The target is a LIM zinc-binding domain-containing protein from Bacillales.

Target sequence: MDVNKKWLSIPKEFRSQLRKNVFCTKCKDAVTIESFTIEDHQFGIVLHGKCQQCGHEVARVVEAE

Starting nanobody, numbered sequentially along the chain: EVQLVESGGGLVQPGGSLRLSCAASGRTISTYSMAWYRQAPGKGRELVAGIDIKGGAIYADSVKGRFTISRDNAKNTLYLQMNSLRPEDTAVYYCVARESYGESIIISARARGAYWGQGTLVTVSS

Co-folded model of the target and the binder:
């Protein structure tokens, strides 16, 4: 399945929270991920992008089978 | 192998509170993504809340602001604090765990690699 389709198959209510609940090691807190790409993962997908607050690279792994 | 045992369910009036516990054994939960699911009579199982190994949490809209998922790695236990309970919260609540890939969060759990408890019944009725 296309990774974009995997992402969009996740209900919108969870997609919103997943984007806003990404750990940033520089900010040491949950942040919003920006400018992200979606990559395939064995049990789901990974969002790769940047911390909205400081620009540090962040990732969110989502288990969605 | 991880074994999960839920407790804390019961009969409660609308507006009441309950705290569910999910005691894990066999492995420490510190590296596990965990979640609560529930299944109401005649319905499929639905995700209630999920938590990653860093404490990041997500909630279904139907419980957001009323329920809080938390974990205590020292006690090897997952919790669900349920406040302002409503009759529609009546369900069997299940604890789910899967070894985390990075800081993963469970949105959907398949049988392979996921461990499920047997469930605890919550009944909200006047």
């Amino acid at each position: 399945m296309d990774v974009n389709k995997k992402w969009l198959s996740i209900p919108k209510e969870f997609r919103s929270q997943l984007r806003k609940n990404v750990f940033c090691t520089k900010c040491k807190d949950a942040v919003t991920i920006e400018s992200f790409t979606i990559e395939d993962h064995q049990f789901g997908i990974v969002l790769h992008g940047k911390c909205q607050q400081c620009g540090h690279e962040v990732a969110r792994v989502v288990e969605a089978e | 192998e991880v074994q999960l045992v839920e407790s804390g369910g019961g009969l409660v009036q609308p507006g009441g509170s309950l705290r569910l516990s999910c005691a894990a054994s066999g492995r420490t939960i510190s590296t596990y993504s965990m979640a609560w699911y529930r299944q109401a009579p005649g319905k499929g199982r639905e995700l209630v809340a999920g938590i990653d190994i860093k404490g990041g949490a997500i909630y279904a809209d139907s419980v957001k602001g009323r329920f809080t998922i938390s974990r205590d790695n020292a006690k090897n236990t997952l919790y669900l604090q349920m406040n302002s309970l409503r009759p529609e919260d009546t369900a069997v609540y299940y604890c789910v765990a899967r070894e985390s890939y990075g800081e993963s969060i469970i949105i959907s759990a398949r049988a392979r690699g996921a461990y499920w408890g047997q469930g605890t019944l919550v009944t909200v009725s006047s």

Every verdict on binding is a prediction from a modeled interface, with structures and outcomes computed rather than measured.

So if I introduce I105->D, does predicted binding go down?

Result: Yes, it drops sharply. In the binder's CDR3 loop, I105 rests against target R60 and forms backbone hydrogen bonds with the target strand at V61 and E63. With aspartate, no reliable bound structure emerges. Burying a charge beside those paired backbones is probably costly.

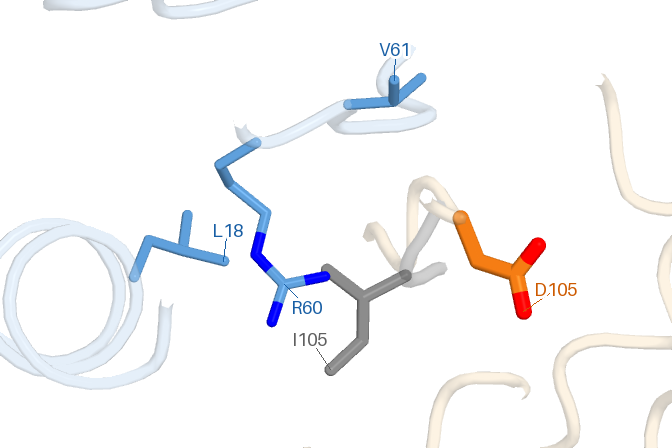
I105->D overlaid on the earlier pose near target L18, R60 and V61, with the old side chain gray, the new one orange and target residues blue. Only one of the repeated predictions is pictured each time, with dashes for its possible hydrogen bonds; the text counts only contacts that most of the models share.

Which better describes the A111->G mutant: a stronger predicted binder than the best design so far, or a weaker one?

Result: Neither; it comes out about equal. A111 in CDR3 has no lasting contact with the target, and glycine only grazes target E65. Binder R98 gains a salt bridge to E65 without apparent benefit, so alanine stays.

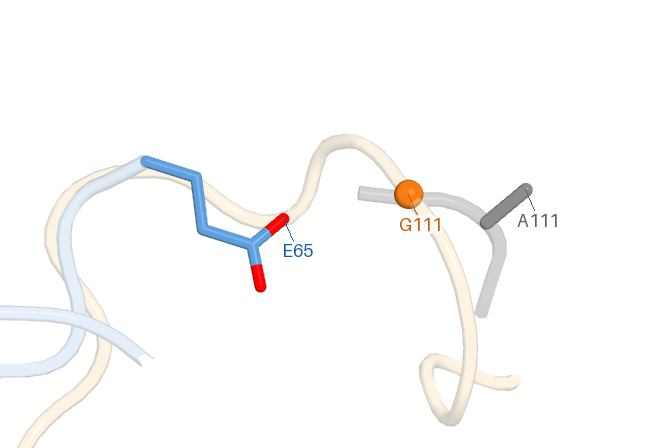
A111->G beside target E65.

Would K54->F together with S108->R make the binder better?

Result: Probably, yes; predicted binding improves. In CDR2, K54 hardly reaches target F23, whereas phenylalanine packs against it, a natural pairing of aromatic rings. In CDR3, R108 keeps serine's contacts with target E63 and A64 and adds hydrogen bonds to S9, including its backbone. Either mutation could be responsible, and both carry forward.

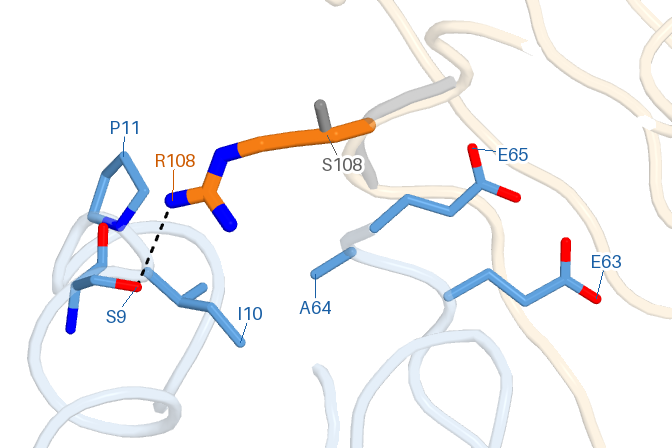
S108->R among target S9, I10, P11 and E63 to E65.

Suppose someone swaps in I58->N and R98->H. Would that be an upgrade for binding?

Result: No, a large predicted downgrade. I58 in CDR2 lies against F14, Q17 and L18 on a target helix, while R98 in CDR3 forms a salt bridge with target E63. The mutant has no dependable pose. Asparagine may be too polar for that patch, and histidine too short and weakly charged for the bridge, but their effects cannot be separated.

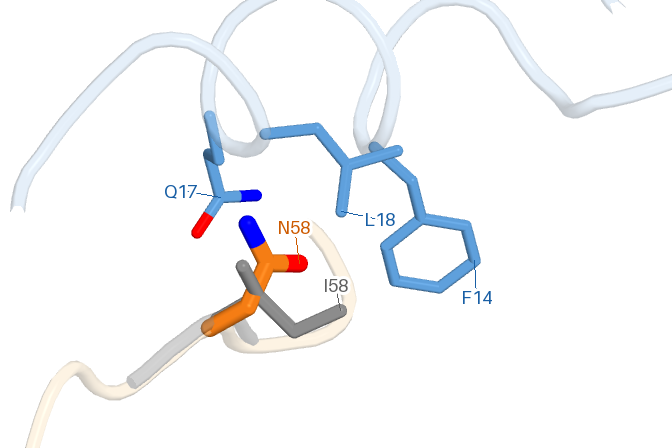
I58->N overlaid on the earlier pose near target F14, Q17 and L18.

Is E103->W expected to increase the binder's affinity for the target?

Result: No; a decrease is expected. E103 in CDR3 nestles against target V22 and F23 and hydrogen bonds to the backbones of F23 and V61. Tryptophan trades these for contact with T25 and a backbone hydrogen bond to R60, while binder I105 loses target L18. The bulky ring seems to push the loop out of place.

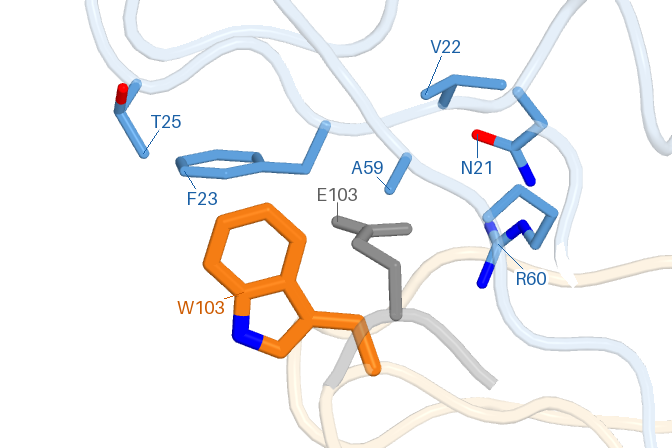
E103->W near target V22, F23, T25 and R60.

Is the interaction with the target likely to be reinforced by R110->N?

Result: No, it is predicted to stay much as it is. Both side chains at this CDR3 position merely brush target E65. Arginine forms no salt bridge there, which may be why its charge is dispensable. The mutation is not kept.

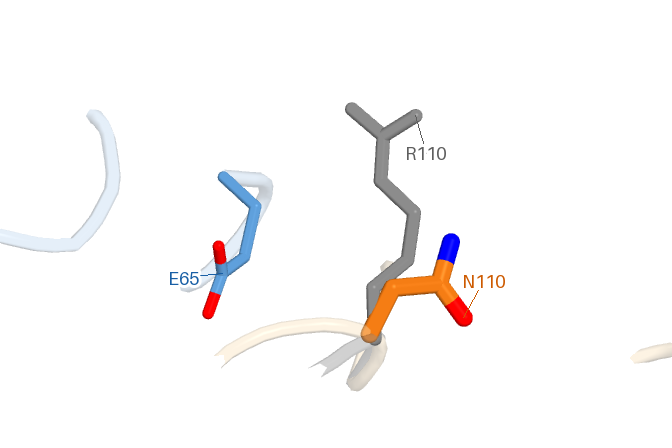
R110->N beside target E65.

So if I introduce E103->Q, does predicted binding go down?

Result: No, it goes up. Glutamine preserves glutamate's contacts with target V22, F23 and V61 and adds a hydrogen bond to the backbone of A59. It has nearly the same shape, but its amide can donate a hydrogen bond to a backbone carbonyl, which plausibly explains the gain. Q103 joins the best design so far.

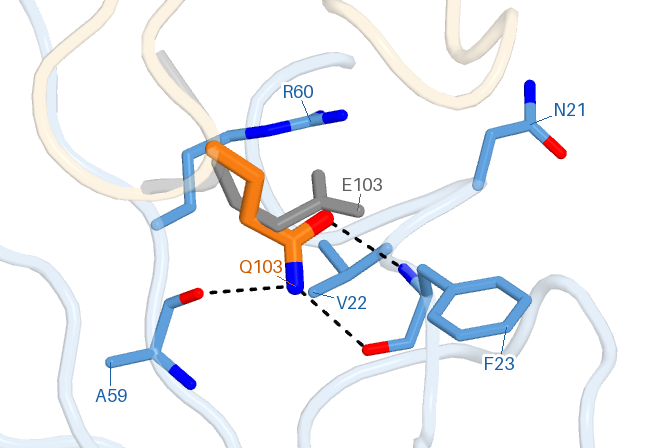
E103->Q near target V22, F23 and A59.

Is the I105->R mutant predicted to bind more strongly than the best design so far, or more weakly?

Result: Far more weakly. Isoleucine sits against target L18 and R60, and with arginine the binder finds no convincing placement. A long, positive side chain probably suits neither oily L18 nor positive R60. Since aspartate also fares badly, this site appears to prefer a nonpolar residue to either charge.

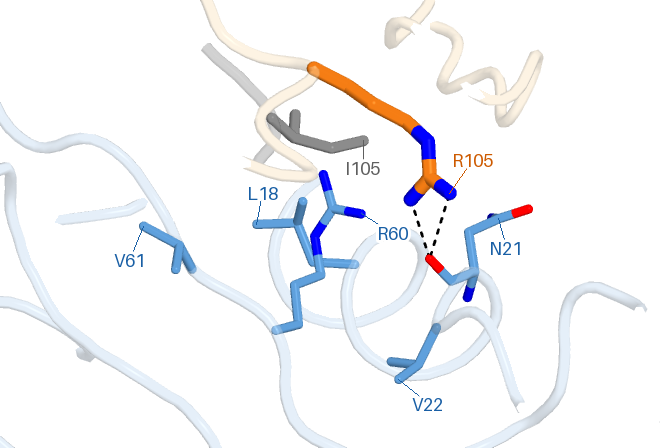
I105->R near target L18, R60 and V61.

Would I106->R make the binder better?

Result: Probably not; the prediction is much worse. I106 in CDR3 makes only glancing contact with target E63, yet the mutant yields no trustworthy complex. The contacts do not explain this. Perhaps isoleucine supports the loop's own shape.

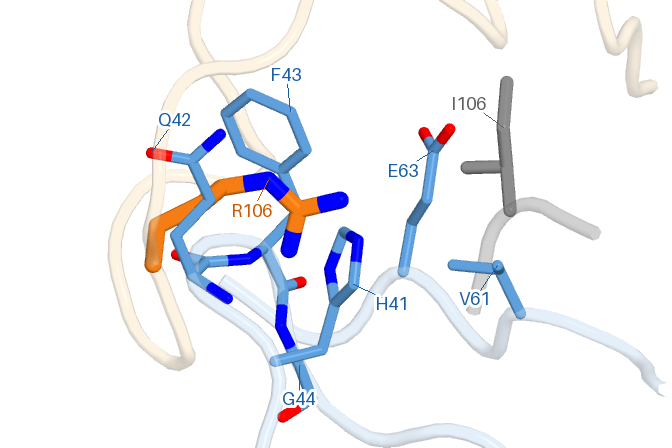
I106->R overlaid on the earlier pose near target H41, F43, V61 and E63.

Suppose someone swaps in D52->E. Would that be an upgrade for binding?

Result: No, a steep downgrade is predicted. Both acids at this CDR2 position form a salt bridge with target R60. Elsewhere, binder I58 loses target L18, and binder R108 loses its hydrogen bond to the backbone of target A64. Accommodating the extra carbon may shift the binder, though these losses hardly explain so large a drop.

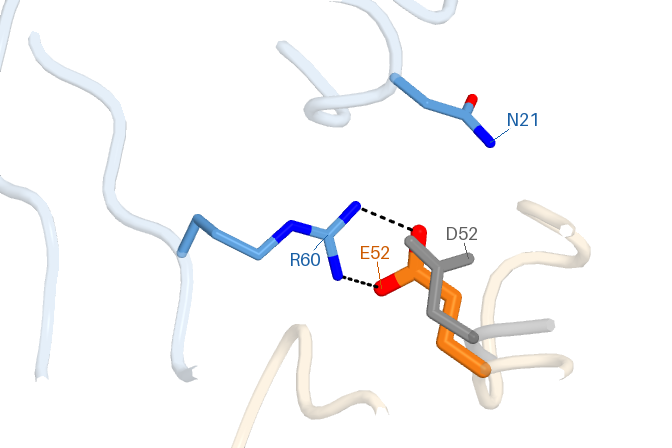
D52->E near target N21 and R60.

Is A57->Y expected to increase affinity?

Result: Yes, an increase is expected. The small alanine in CDR2 only skims target Q17 and N21. Tyrosine lies against N21 and hydrogen bonds to it, offering both a broad ring and a polar group to that amide. This apparently outweighs the lost contact between binder I58 and target L18, and Y57 is kept.

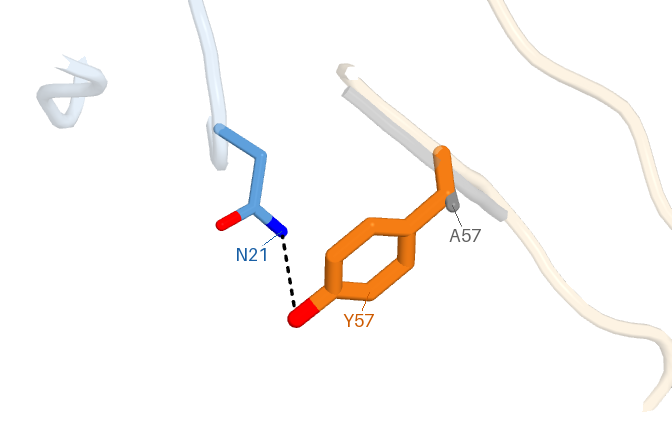
A57->Y beside target N21.

Is the interaction likely to be reinforced by I105->V?

Result: No, it is predicted to weaken. Valine retains the contact with target R60 and the backbone bonds to V61 and E63, but no longer reaches L18. Binder A111 also loses its backbone bond to target E65. Being nonpolar seems insufficient here without isoleucine's extra length.

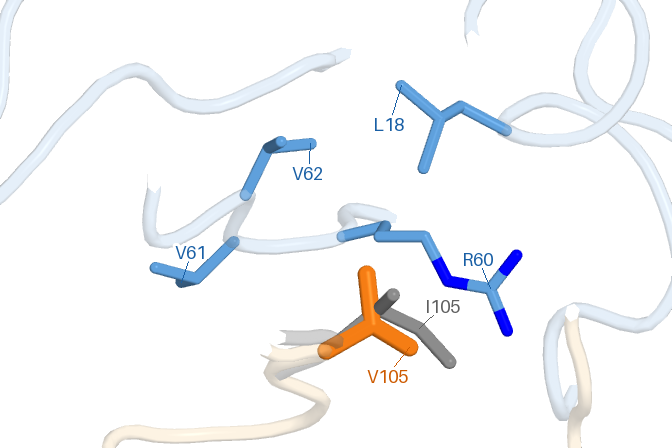
I105->V near target L18, R60, V61 and V62.

So if I introduce I107->F, does predicted binding go down?

Result: Yes, it drops. I107 in CDR3 fits against target F14 and V62. Phenylalanine keeps F14 and the backbone bond to E63, but exchanges V62 for I10 and P11. Although binder I58 regains target L18, binder R108 loses its bond to target A64, and binder R110 and A111 lose their backbone bonds to E65. The ring may pry this stretch of the loop away.

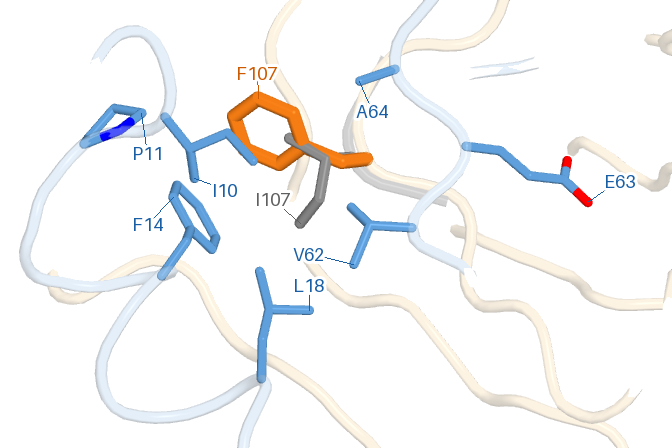
I107->F among target I10, P11, F14 and V62.

Which better describes the mutant with I105->V and R108->S: a stronger predicted binder than the best design so far, or a weaker one?

Result: A much weaker one. Valine again gives up target L18, and serine cannot reproduce arginine's hydrogen bonds to target S9 and A64. The backbone bonds to target E65 disappear too. Because I105->V alone costs less, the long reach of R108 appears to matter, at least alongside valine.

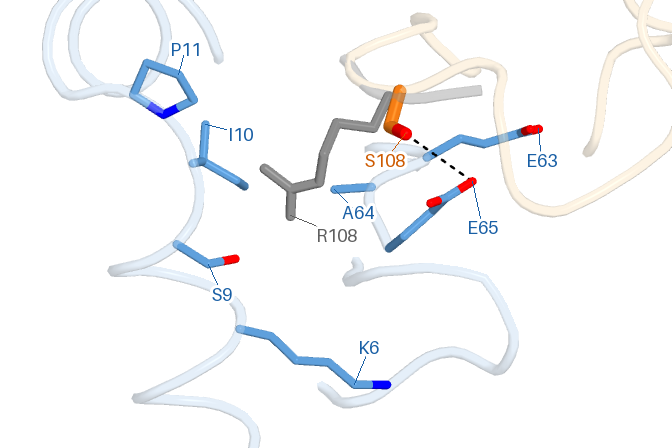
R108->S near target S9, E63, A64 and E65.

Would S104->T together with I107->F make the binder better?

Result: Probably not; predicted binding is worse. In CDR3, threonine still touches target V61 and E63 but lacks serine's hydrogen bond to E63. Phenylalanine again leaves target V62 for I10 and P11, and the backbone bonds to E65 are lost. I107->F is a setback by itself, so threonine's share is unclear.

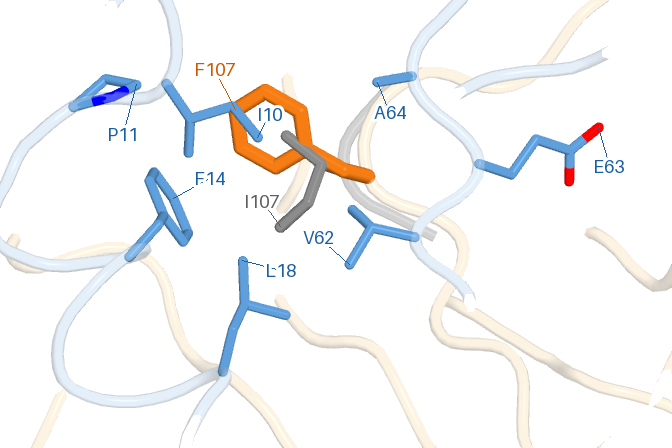
I107->F in the double mutant, among target I10, P11, F14 and V62.

Suppose someone swaps in G56->L. Would that be an upgrade for binding?

Result: No, a predicted downgrade. Glycine in CDR2 scarcely meets target N21 and R60, while leucine contacts N21, V22, F23 and A30. Other contacts rearrange: binder Y57 trades packing against N21 for a backbone hydrogen bond, binder Q103 gains one to R60, and target L18 passes from binder I105 to I107. The added bulk may disturb a better fit nearby.

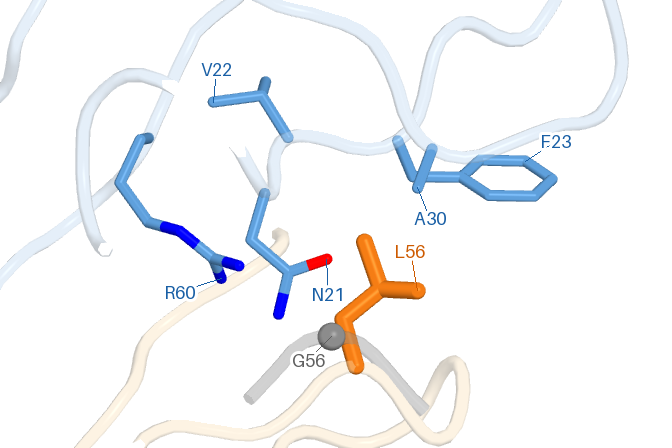
G56->L near target N21, V22, F23 and A30.

Is A109->S expected to increase affinity?

Result: No; a decrease is expected. A109 in CDR3 lightly touches target E65, and serine makes no consistent contact. Its neighbor R110 loses a backbone bond to E65, so the cost may be indirect, arising from a change in loop shape.

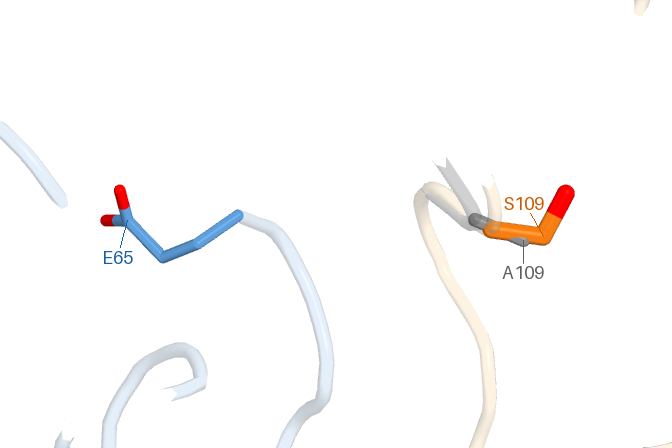
A109->S beside target E65.

Is the interaction likely to be reinforced by I107->M?

Result: No, it is predicted to suffer. Methionine keeps isoleucine's contacts with target F14, V62 and E63 and adds I10 and L18. As with phenylalanine, however, binder R110 and A111 lose their backbone bonds to target E65. Compact, branched isoleucine seems better at keeping that stretch aligned.

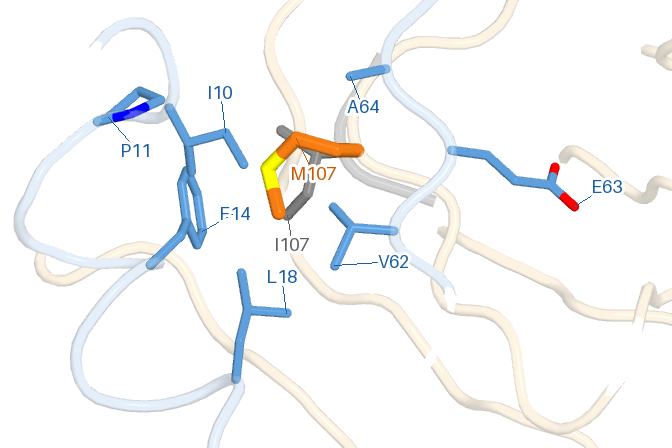
I107->M among target I10, F14, L18 and V62.

The best design overall carries K54->F, A57->Y, E103->Q and S108->R, and is predicted to bind far better than the start, with a confidently modeled interface.

Final sequence: EVQLVESGGGLVQPGGSLRLSCAASGRTISTYSMAWYRQAPGKGRELVAGIDIFGGYIYADSVKGRFTISRDNAKNTLYLQMNSLRPEDTAVYYCVARESYGQSIIIRARARGAYWGQGTLVTVSS

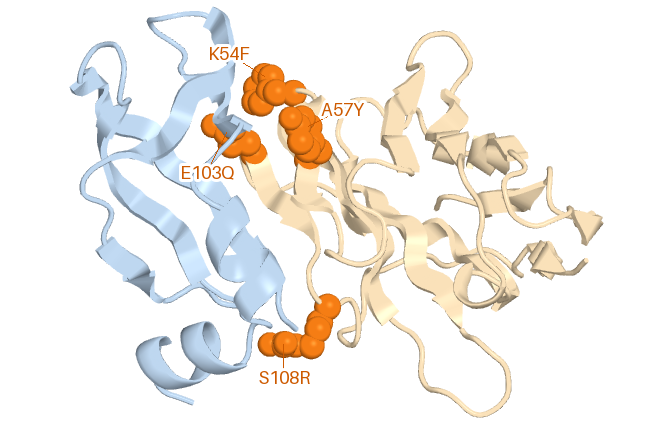
The final complex, with the target pale blue, the binder pale orange and the mutated side chains as orange spheres.

For this target, the predictions favor a CDR3 whose backbone pairs with target V61, E63 and E65. Isoleucine is the preferred side chain tested at binder positions 105 and 107, where it meets the hydrophobic surface of target F14, L18 and V62, and it is worth keeping at 106. Around that core, they favor a neutral amide at 103 to bond with the target's backbone and a long hydrogen bond donor at 108 to reach target S9. Binder R98 and S104 engage target E63, though neither is tested alone.

In CDR2, the favored design has a short acid at 52 for target R60, a tyrosine at 57 for target N21, and hydrophobic residues at 54 and 58 for target F23 and F14, these last two tested only in double mutants.

The predictions argue against charge at binder 105, arginine at 106, a longer acid at 52, serine at 109, and bulkier or longer side chains at 56, 103 and 107. Above all, they discourage extra packing that comes at the expense of the backbone hydrogen bonds along CDR3.